Student: What sort of surface does this binder cover? The target is a bacterial DUF4178 domain-containing protein, possibly a single domain of it, and the binder is a 64-residue minibinder.

Target sequence: MGTIRLQVIDDSISSDWWKKLVGRFVCIGDELEIRCWKEEVLEIQQASRYGTPSEDGLEVSVKGTVTDALLTELLTEAPADNGEFRKMTKYFSIFIKGKNMHFYSEHYGTELYITGASSDDISFFSKTIAPYEKQLSVCIDQSN

Starting binder: MSKKLLIVPILVPDAPFVNKKEFAEIAEELKKFLEENGIDYHIISGFPAYKNGELYYIFFLRKK

This is the structural model for those sequences.
Amino acid sequence: MGTIRLQVIDDSISSDWWKKLVGRFVCIGDELEIRCWKEEVLEIQQASRYGTPSEDGLEVSVKGTVTDALLTELLTEAPADNGEFRKMTKYFSIFIKGKNMHFYSEHYGTELYITGASSDDISFFSKTIAPYEKQLSVCIDQSN
Amino acid sequence: MSKKLLIVPILVPDAPFVNKKEFAEIAEELKKFLEENGIDYHIISGFPAYKNGELYYIFFLRKK
């Protein structure tokens, strides 16, 4: 089982690698939390389709369950512009808890933290991000 | 154009990795600073980002 940490270090990266990882690691029925800045009213409104919002400091936390509608949105949303501050997703934080695996997307998808990854999961991850090796900082910790 | 967007980049020198707790603390301190000084802008979003190998905490502000 392994732990994966990823950070985007080049502002020109595309979002297609993020979408591929979501498609692999996020399952319908998983426990969901989406977090937005409380001023991101449109994002909160959209996220509230998938859970119950509650205010938490400068953020709003929307807790629910992964649905097909959420996955469709995440996999099909327009990629961020190729500008100074690229976003992989509109959502500031997306926390997914599966049975033995956590998939945490932070800072609009520019940071990932994945725990409970199998050897096959790590192989898929590595192949998926290989074309972007200069644009990402990656740390993988495998426990035997 | 009724309201302008301000971008406040804060350079974090020699940081090997994003510190989520530090980012959140700086966001609260910025909010407090704006309020205490009567600056009529508020944080609408923010995130850490790398630019040319350097880490920045980037905040986006809009006039109230």

Tutor: It is a patch of strands and loops where aromatic side chains lie among charged, mostly acidic ones. Nothing here is measured: every structure and every change in binding is a computed prediction.

Student: The first variant makes S45P and F47Y in the binder's second strand. What happens to predicted affinity?

Tutor: The starting binder has no reliable placement on the target, so neither old residue has contacts to describe. Predicted affinity falls. The variant cannot be placed either, so contacts offer no explanation, although proline generally suits strands poorly. The start remains the current lead.

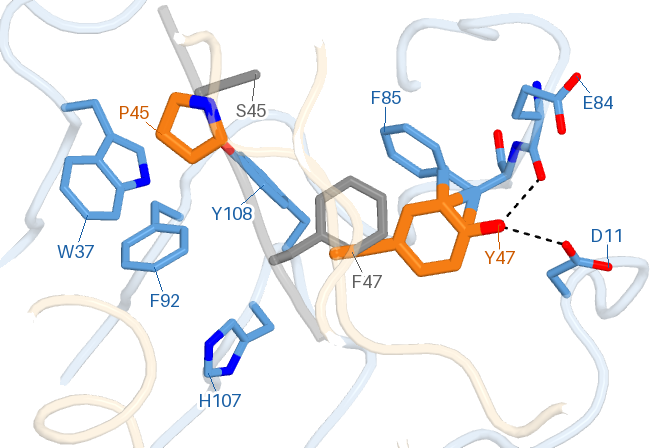
S45P and F47Y near target W37, F85 and Y108, with old side chains gray, new ones orange and target residues blue. Dashes in these pictures mark polar contacts in a single prediction; the description keeps to bonds found in a majority of the models.

Student: Take K31Q in the first helix with S45N, again with no earlier contacts to go on. Which is predicted to bind more tightly, variant or lead?

Tutor: The variant, which becomes the current lead. It has a definite position, with Q31 against target L58, and N45 resting on target W37 and hydrogen bonding to target Y108. Asparagine may reach a partner that serine cannot, but either substitution could be responsible.

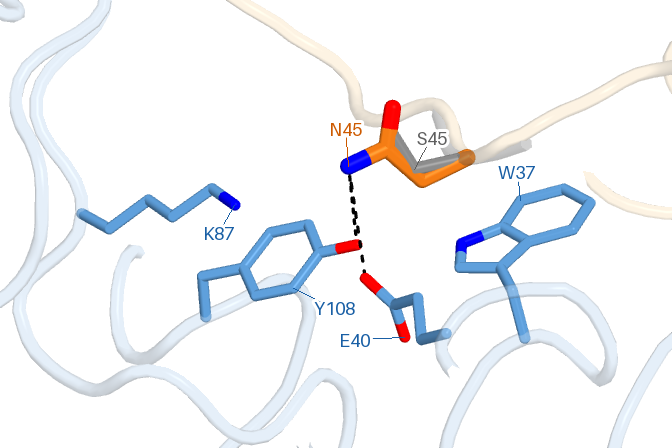
S45N with target W37, E40, K87 and Y108.

Student: Binder loop residues F17 and V18 both lie against target Q7. With F17S and V18S, does modelled binding drop?

Tutor: Yes, it drops, and the binder's position becomes uncertain. Two small polar serines probably cover Q7 less well than the hydrophobic pair.

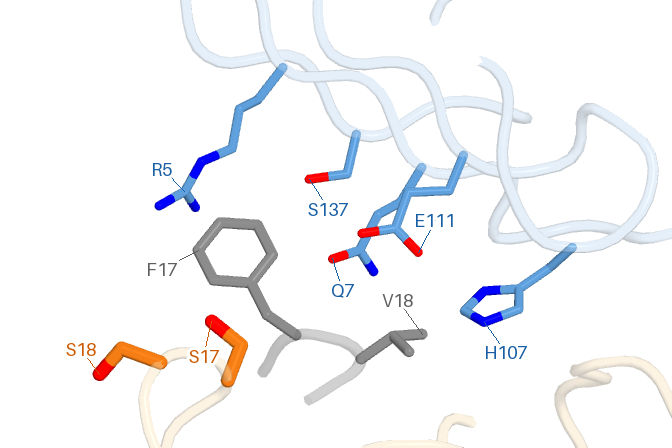
F17S and V18S, overlaid on the earlier design's pose, near target R5, Q7 and H107.

Student: Binder I43, in the second strand, contacts target W37, and I58, in the third, contacts target F85. Would I43F with I58Q give a stronger or weaker binder?

Tutor: Weaker, the prediction says, with no dependable placement. A rigid ring may crowd W37, or glutamine may be too polar a partner for F85.

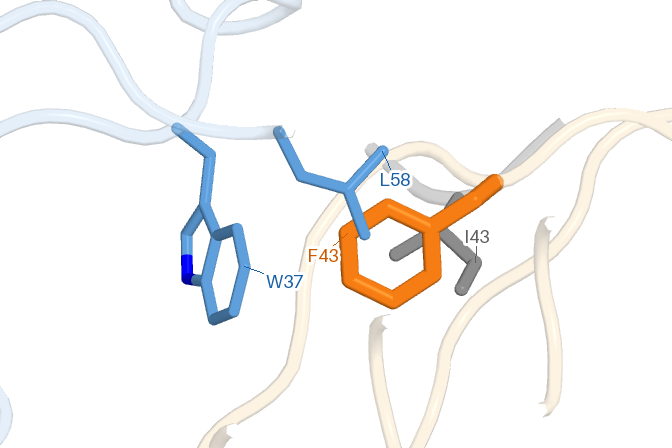
I43F beside target W37 and L58.

Student: Second-strand I44 only grazes target W37, E39 and E40. Does I44V tighten or loosen predicted binding?

Tutor: Seemingly neither, so the lead keeps I44. Valine brushes the same residues, and losing a methyl group presumably matters little where contact is so light.

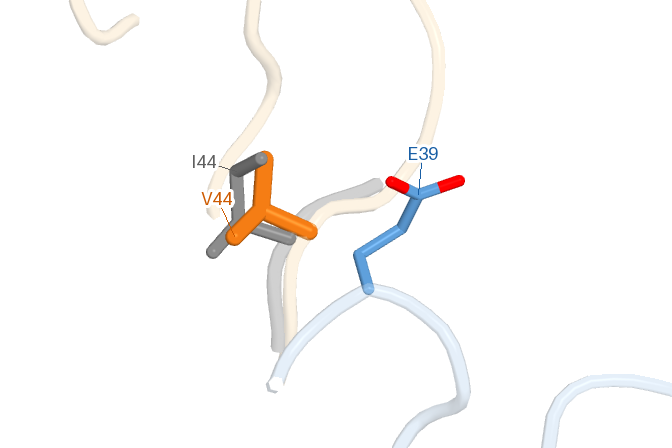
I44V beside target E39.

Student: In the binder, loop F17 meets target Q7 and helix Q31 meets target L58. How does affinity respond to F17I with Q31K?

Tutor: Predicted affinity falls sharply, and no clear binding arrangement remains. Restoring lysine may spoil the fit at L58, or isoleucine may be a poor replacement for the ring; this pair cannot tell us which.

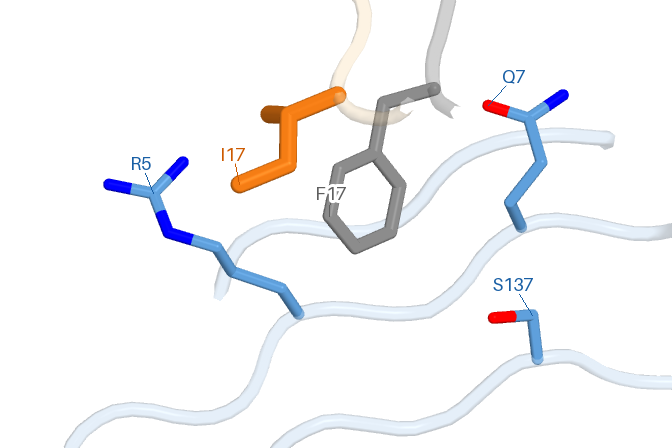
F17I near target R5, Q7 and S137.

Student: Second-strand G46 hydrogen bonds through its backbone to target W37, while third-strand F60 has no consistent target contact. Which binds more tightly, the lead or a variant with G46A and F60L?

Tutor: The lead, by a wide predicted margin. The variant has no trustworthy placement. There may be no room for alanine's methyl group where the backbone approaches W37, though F60L might also disturb the binder's own packing.

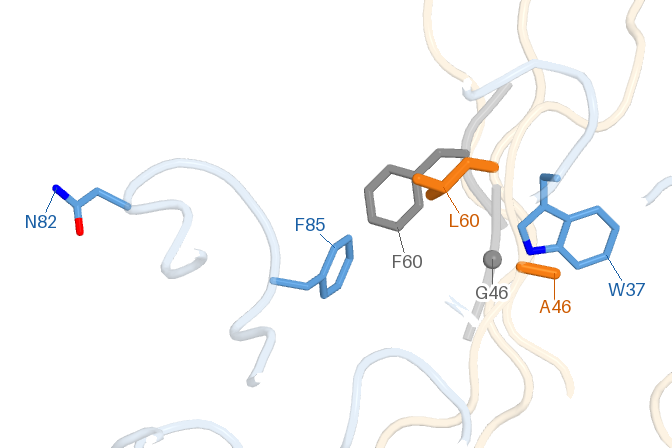
G46A and F60L with target W37, N82 and F85.

Student: Helix residue F23 sits against target W37 and F92, and third-strand F59 also touches W37. Does computed binding drop with F23R and F59I?

Tutor: Yes, steeply, and the binder loses its defined position. The phenylalanines appear to form an aromatic cluster with the target, which a charged arginine and a smaller isoleucine would plausibly break up.

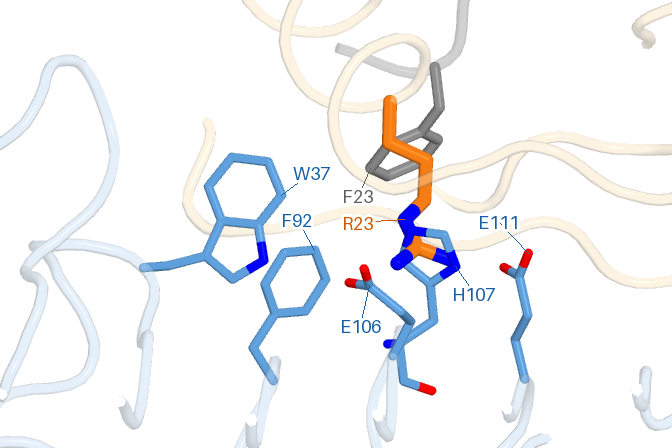
F23R, overlaid on the earlier design's pose, near target W37, F92 and E106.

Student: Also in the helix, K20 forms a salt bridge with target E106, and A27 lies against target W37. Is the binder expected to be stronger or weaker with K20Y and A27R?

Tutor: Much weaker, with no settled placement. Tyrosine gives up the charge pairing, and arginine probably overfills the space alanine occupies. Either could account for the loss.

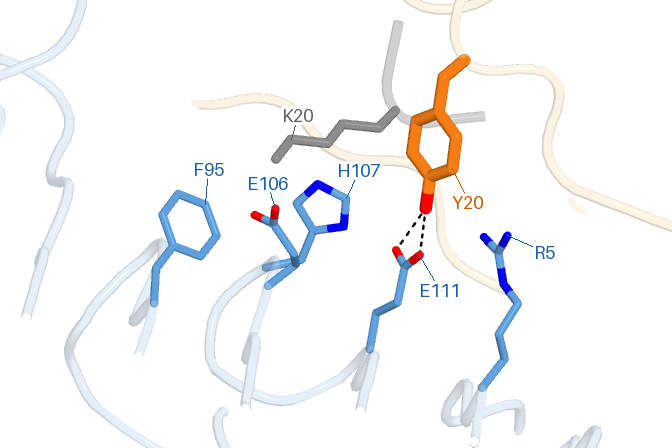
K20Y near target E106, H107 and E111.

Student: In the second strand, F47 contacts target F85 and Y108, while Y50 hydrogen bonds to target Q7 and touches target I9. Do F47N and Y50W tighten or loosen binding?

Tutor: They tighten it greatly, by the look of the prediction, and this becomes the current lead. N47 retains both aromatic neighbours, adds target H107 and hydrogen bonds to its backbone. W50 stays against I9, hydrogen bonds to the backbone of target V8, and uses its own backbone to bond with target D11.

Elsewhere, binder I7 and I58 now reach target E84, and binder F60 reaches target N82. The new hydrogen bonds may seat the whole sheet more closely, but the credit belongs to the pair.

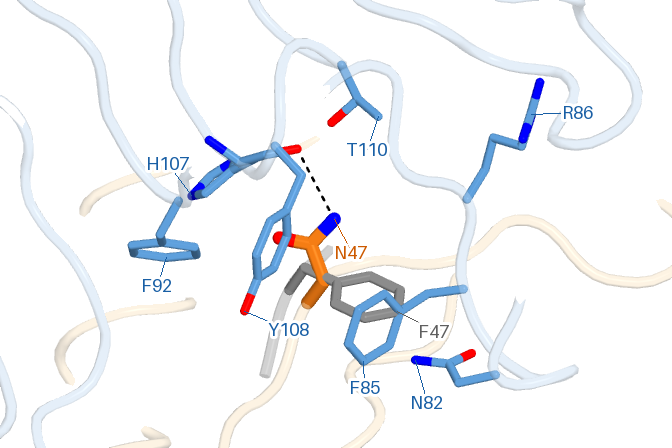
F47N among target F85, H107 and Y108.

Student: Helix K20 now touches target H107 as well as pairing with E106, and F23 still meets target W37 and F92. What do K20I and F23I do to affinity?

Tutor: Predicted affinity falls a long way, and the placement becomes unreliable. Hydrophobicity alone seems insufficient here: isoleucine supplies neither lysine's charge nor phenylalanine's flat ring.

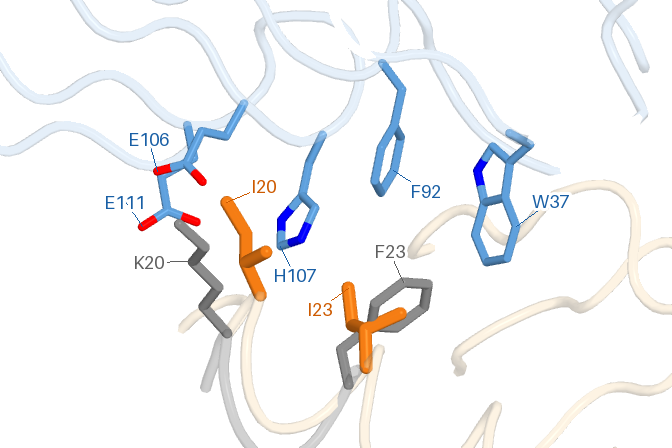
K20I and F23I, overlaid on the earlier design's pose, near target W37, F92 and E106.

Student: Binder N47 and W50 hydrogen bond to the target backbone at H107 and V8, respectively. How does a variant with N47V and W50T compare with the lead?

Tutor: The lead is predicted to bind far more tightly, and the variant cannot be positioned with confidence. Valine and threonine generally suit strands, but valine's side chain cannot hydrogen bond, and threonine is probably too short to replace tryptophan.

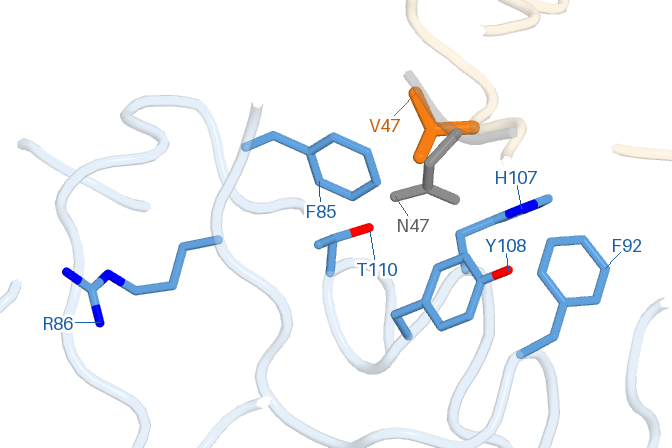
N47V among target F85, H107 and Y108.

Student: Second-strand H42 rests against target E39. Does modelled binding drop with H42R?

Tutor: No, it climbs, making this the current lead. R42 keeps that contact and adds a salt bridge to E39. The substitution stands alone, so it earns the credit, probably because arginine is longer and more dependably positive than histidine.

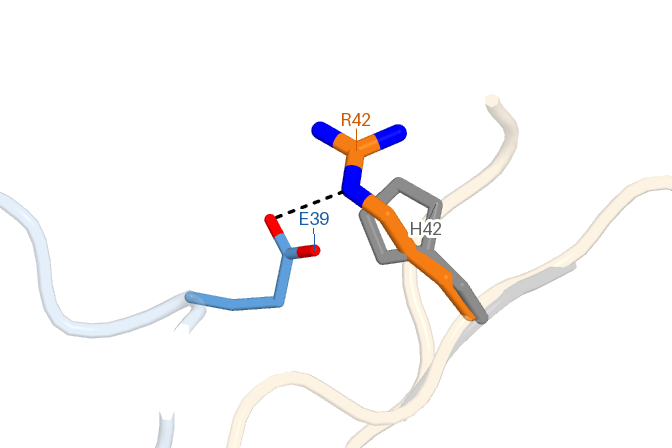
H42R beside target E39.

Student: Along that strand, I44 now leans on target E39, and A49 on target F85. Stronger or weaker with I44V and A49K?

Tutor: Far weaker in the prediction. V44 still meets E39, and K49 gains a salt bridge with target D11, but binder I7 loses target E84, and binder N45 loses its packing and hydrogen bond with target E40. Since I44V alone looks neutral in an earlier lead, suspicion falls on A49K. A long side chain there may shift the sheet, costing more than the salt bridge returns.

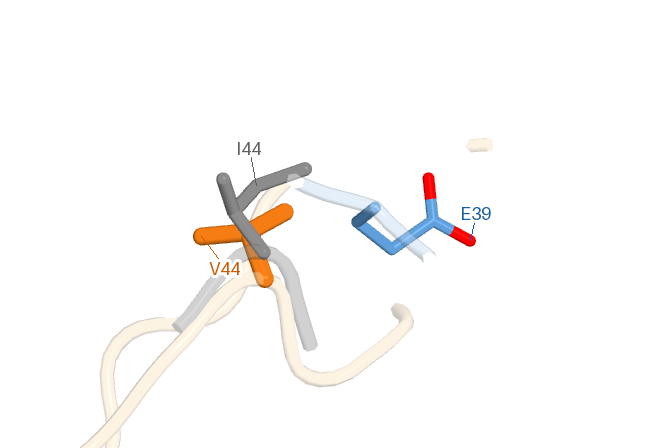
I44V with target E39.

Student: Helix Q31 contacts target L58, and strand residue R42 pairs with target E39. Is binding tightened or loosened by Q31L with R42N?

Tutor: Greatly loosened, as modelled, with no clear placement left. Asparagine cannot keep the salt bridge, a likely cause. Leucine might seem a natural partner for L58, but its own effect is hidden in this pair.

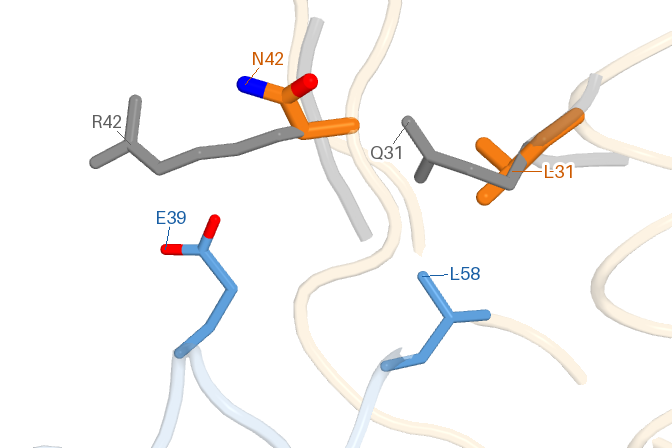
Q31L and R42N with target L58 and E39.

Student: Binder N47 sits among target F85, H107 and Y108, and W50 engages target V8, I9 and D11. How does affinity change with N47V and W50F?

Tutor: Predicted affinity falls. V47 keeps F85 and Y108 but loses H107, while F50 touches target Q7 and I9 without tryptophan's hydrogen bonds. Binder V18 loses its hydrogen bond to Q7, and A49 leaves F85. Binder K51 trades its salt bridge from target E84 to D11, and N45 gains a hydrogen bond to Y108.

This variant differs from the one with N47V and W50T only at position 50 and suffers less, suggesting that a ring there preserves useful packing.

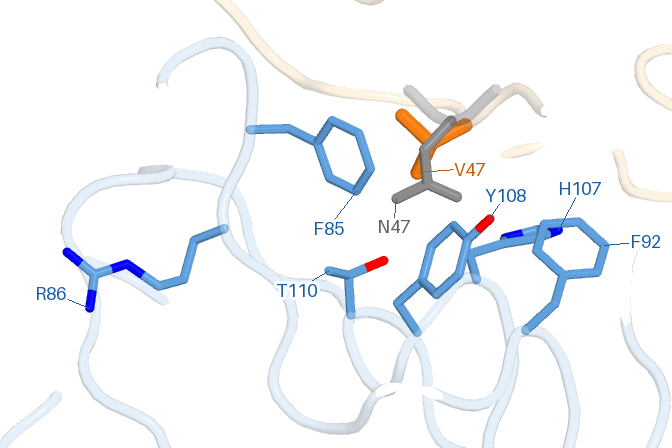
N47V near target F85, F92, H107 and Y108.

Student: Which design comes out best overall?

Tutor: The one carrying K31Q, H42R, S45N, F47N and Y50W. It is predicted to bind far better than the start, with a confidently modelled interface.

Final binder: MSKKLLIVPILVPDAPFVNKKEFAEIAEELQKFLEENGIDYRIINGNPAWKNGELYYIFFLRKK

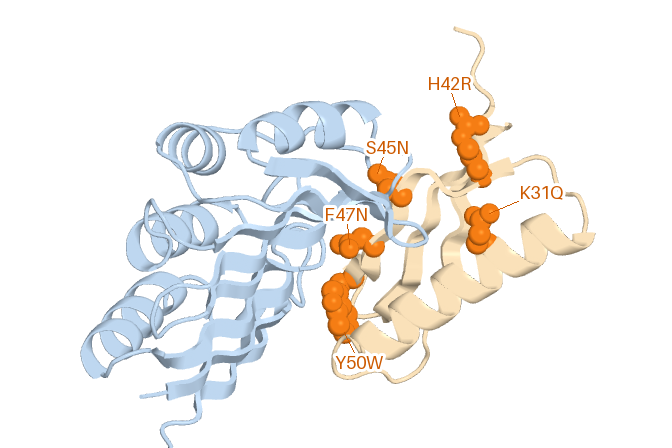
The whole final complex, with the target pale blue, the binder pale orange and side chains that differ from the start as orange spheres.

Student: So what does this target want from a binder?

Tutor: The predictions favor a hydrophobic surround for target W37, built from binder F23, A27, I43 and F59, with G46 offering a backbone hydrogen bond. They favor positive side chains at binder 20 and 42, facing target E106 and E39, with R42 the only gain traced to a single substitution.

They also favor amides in the binder: Q31 against target L58, N45 beside target W37 and E40, and N47 bonding to the backbone of target H107. Binder position 50 does best with a large aromatic that can hydrogen bond, as tryptophan does beside target V8 and I9. Hydrophobic residues seem worth keeping at binder 17 and 18, near target Q7, and at 58 and 60, near target F85.

They argue against enlarging binder A27, G46 or A49, removing the rings around target W37, or adding a salt bridge at the expense of established contacts. Those warnings come from paired substitutions, so each is less certain for any one position.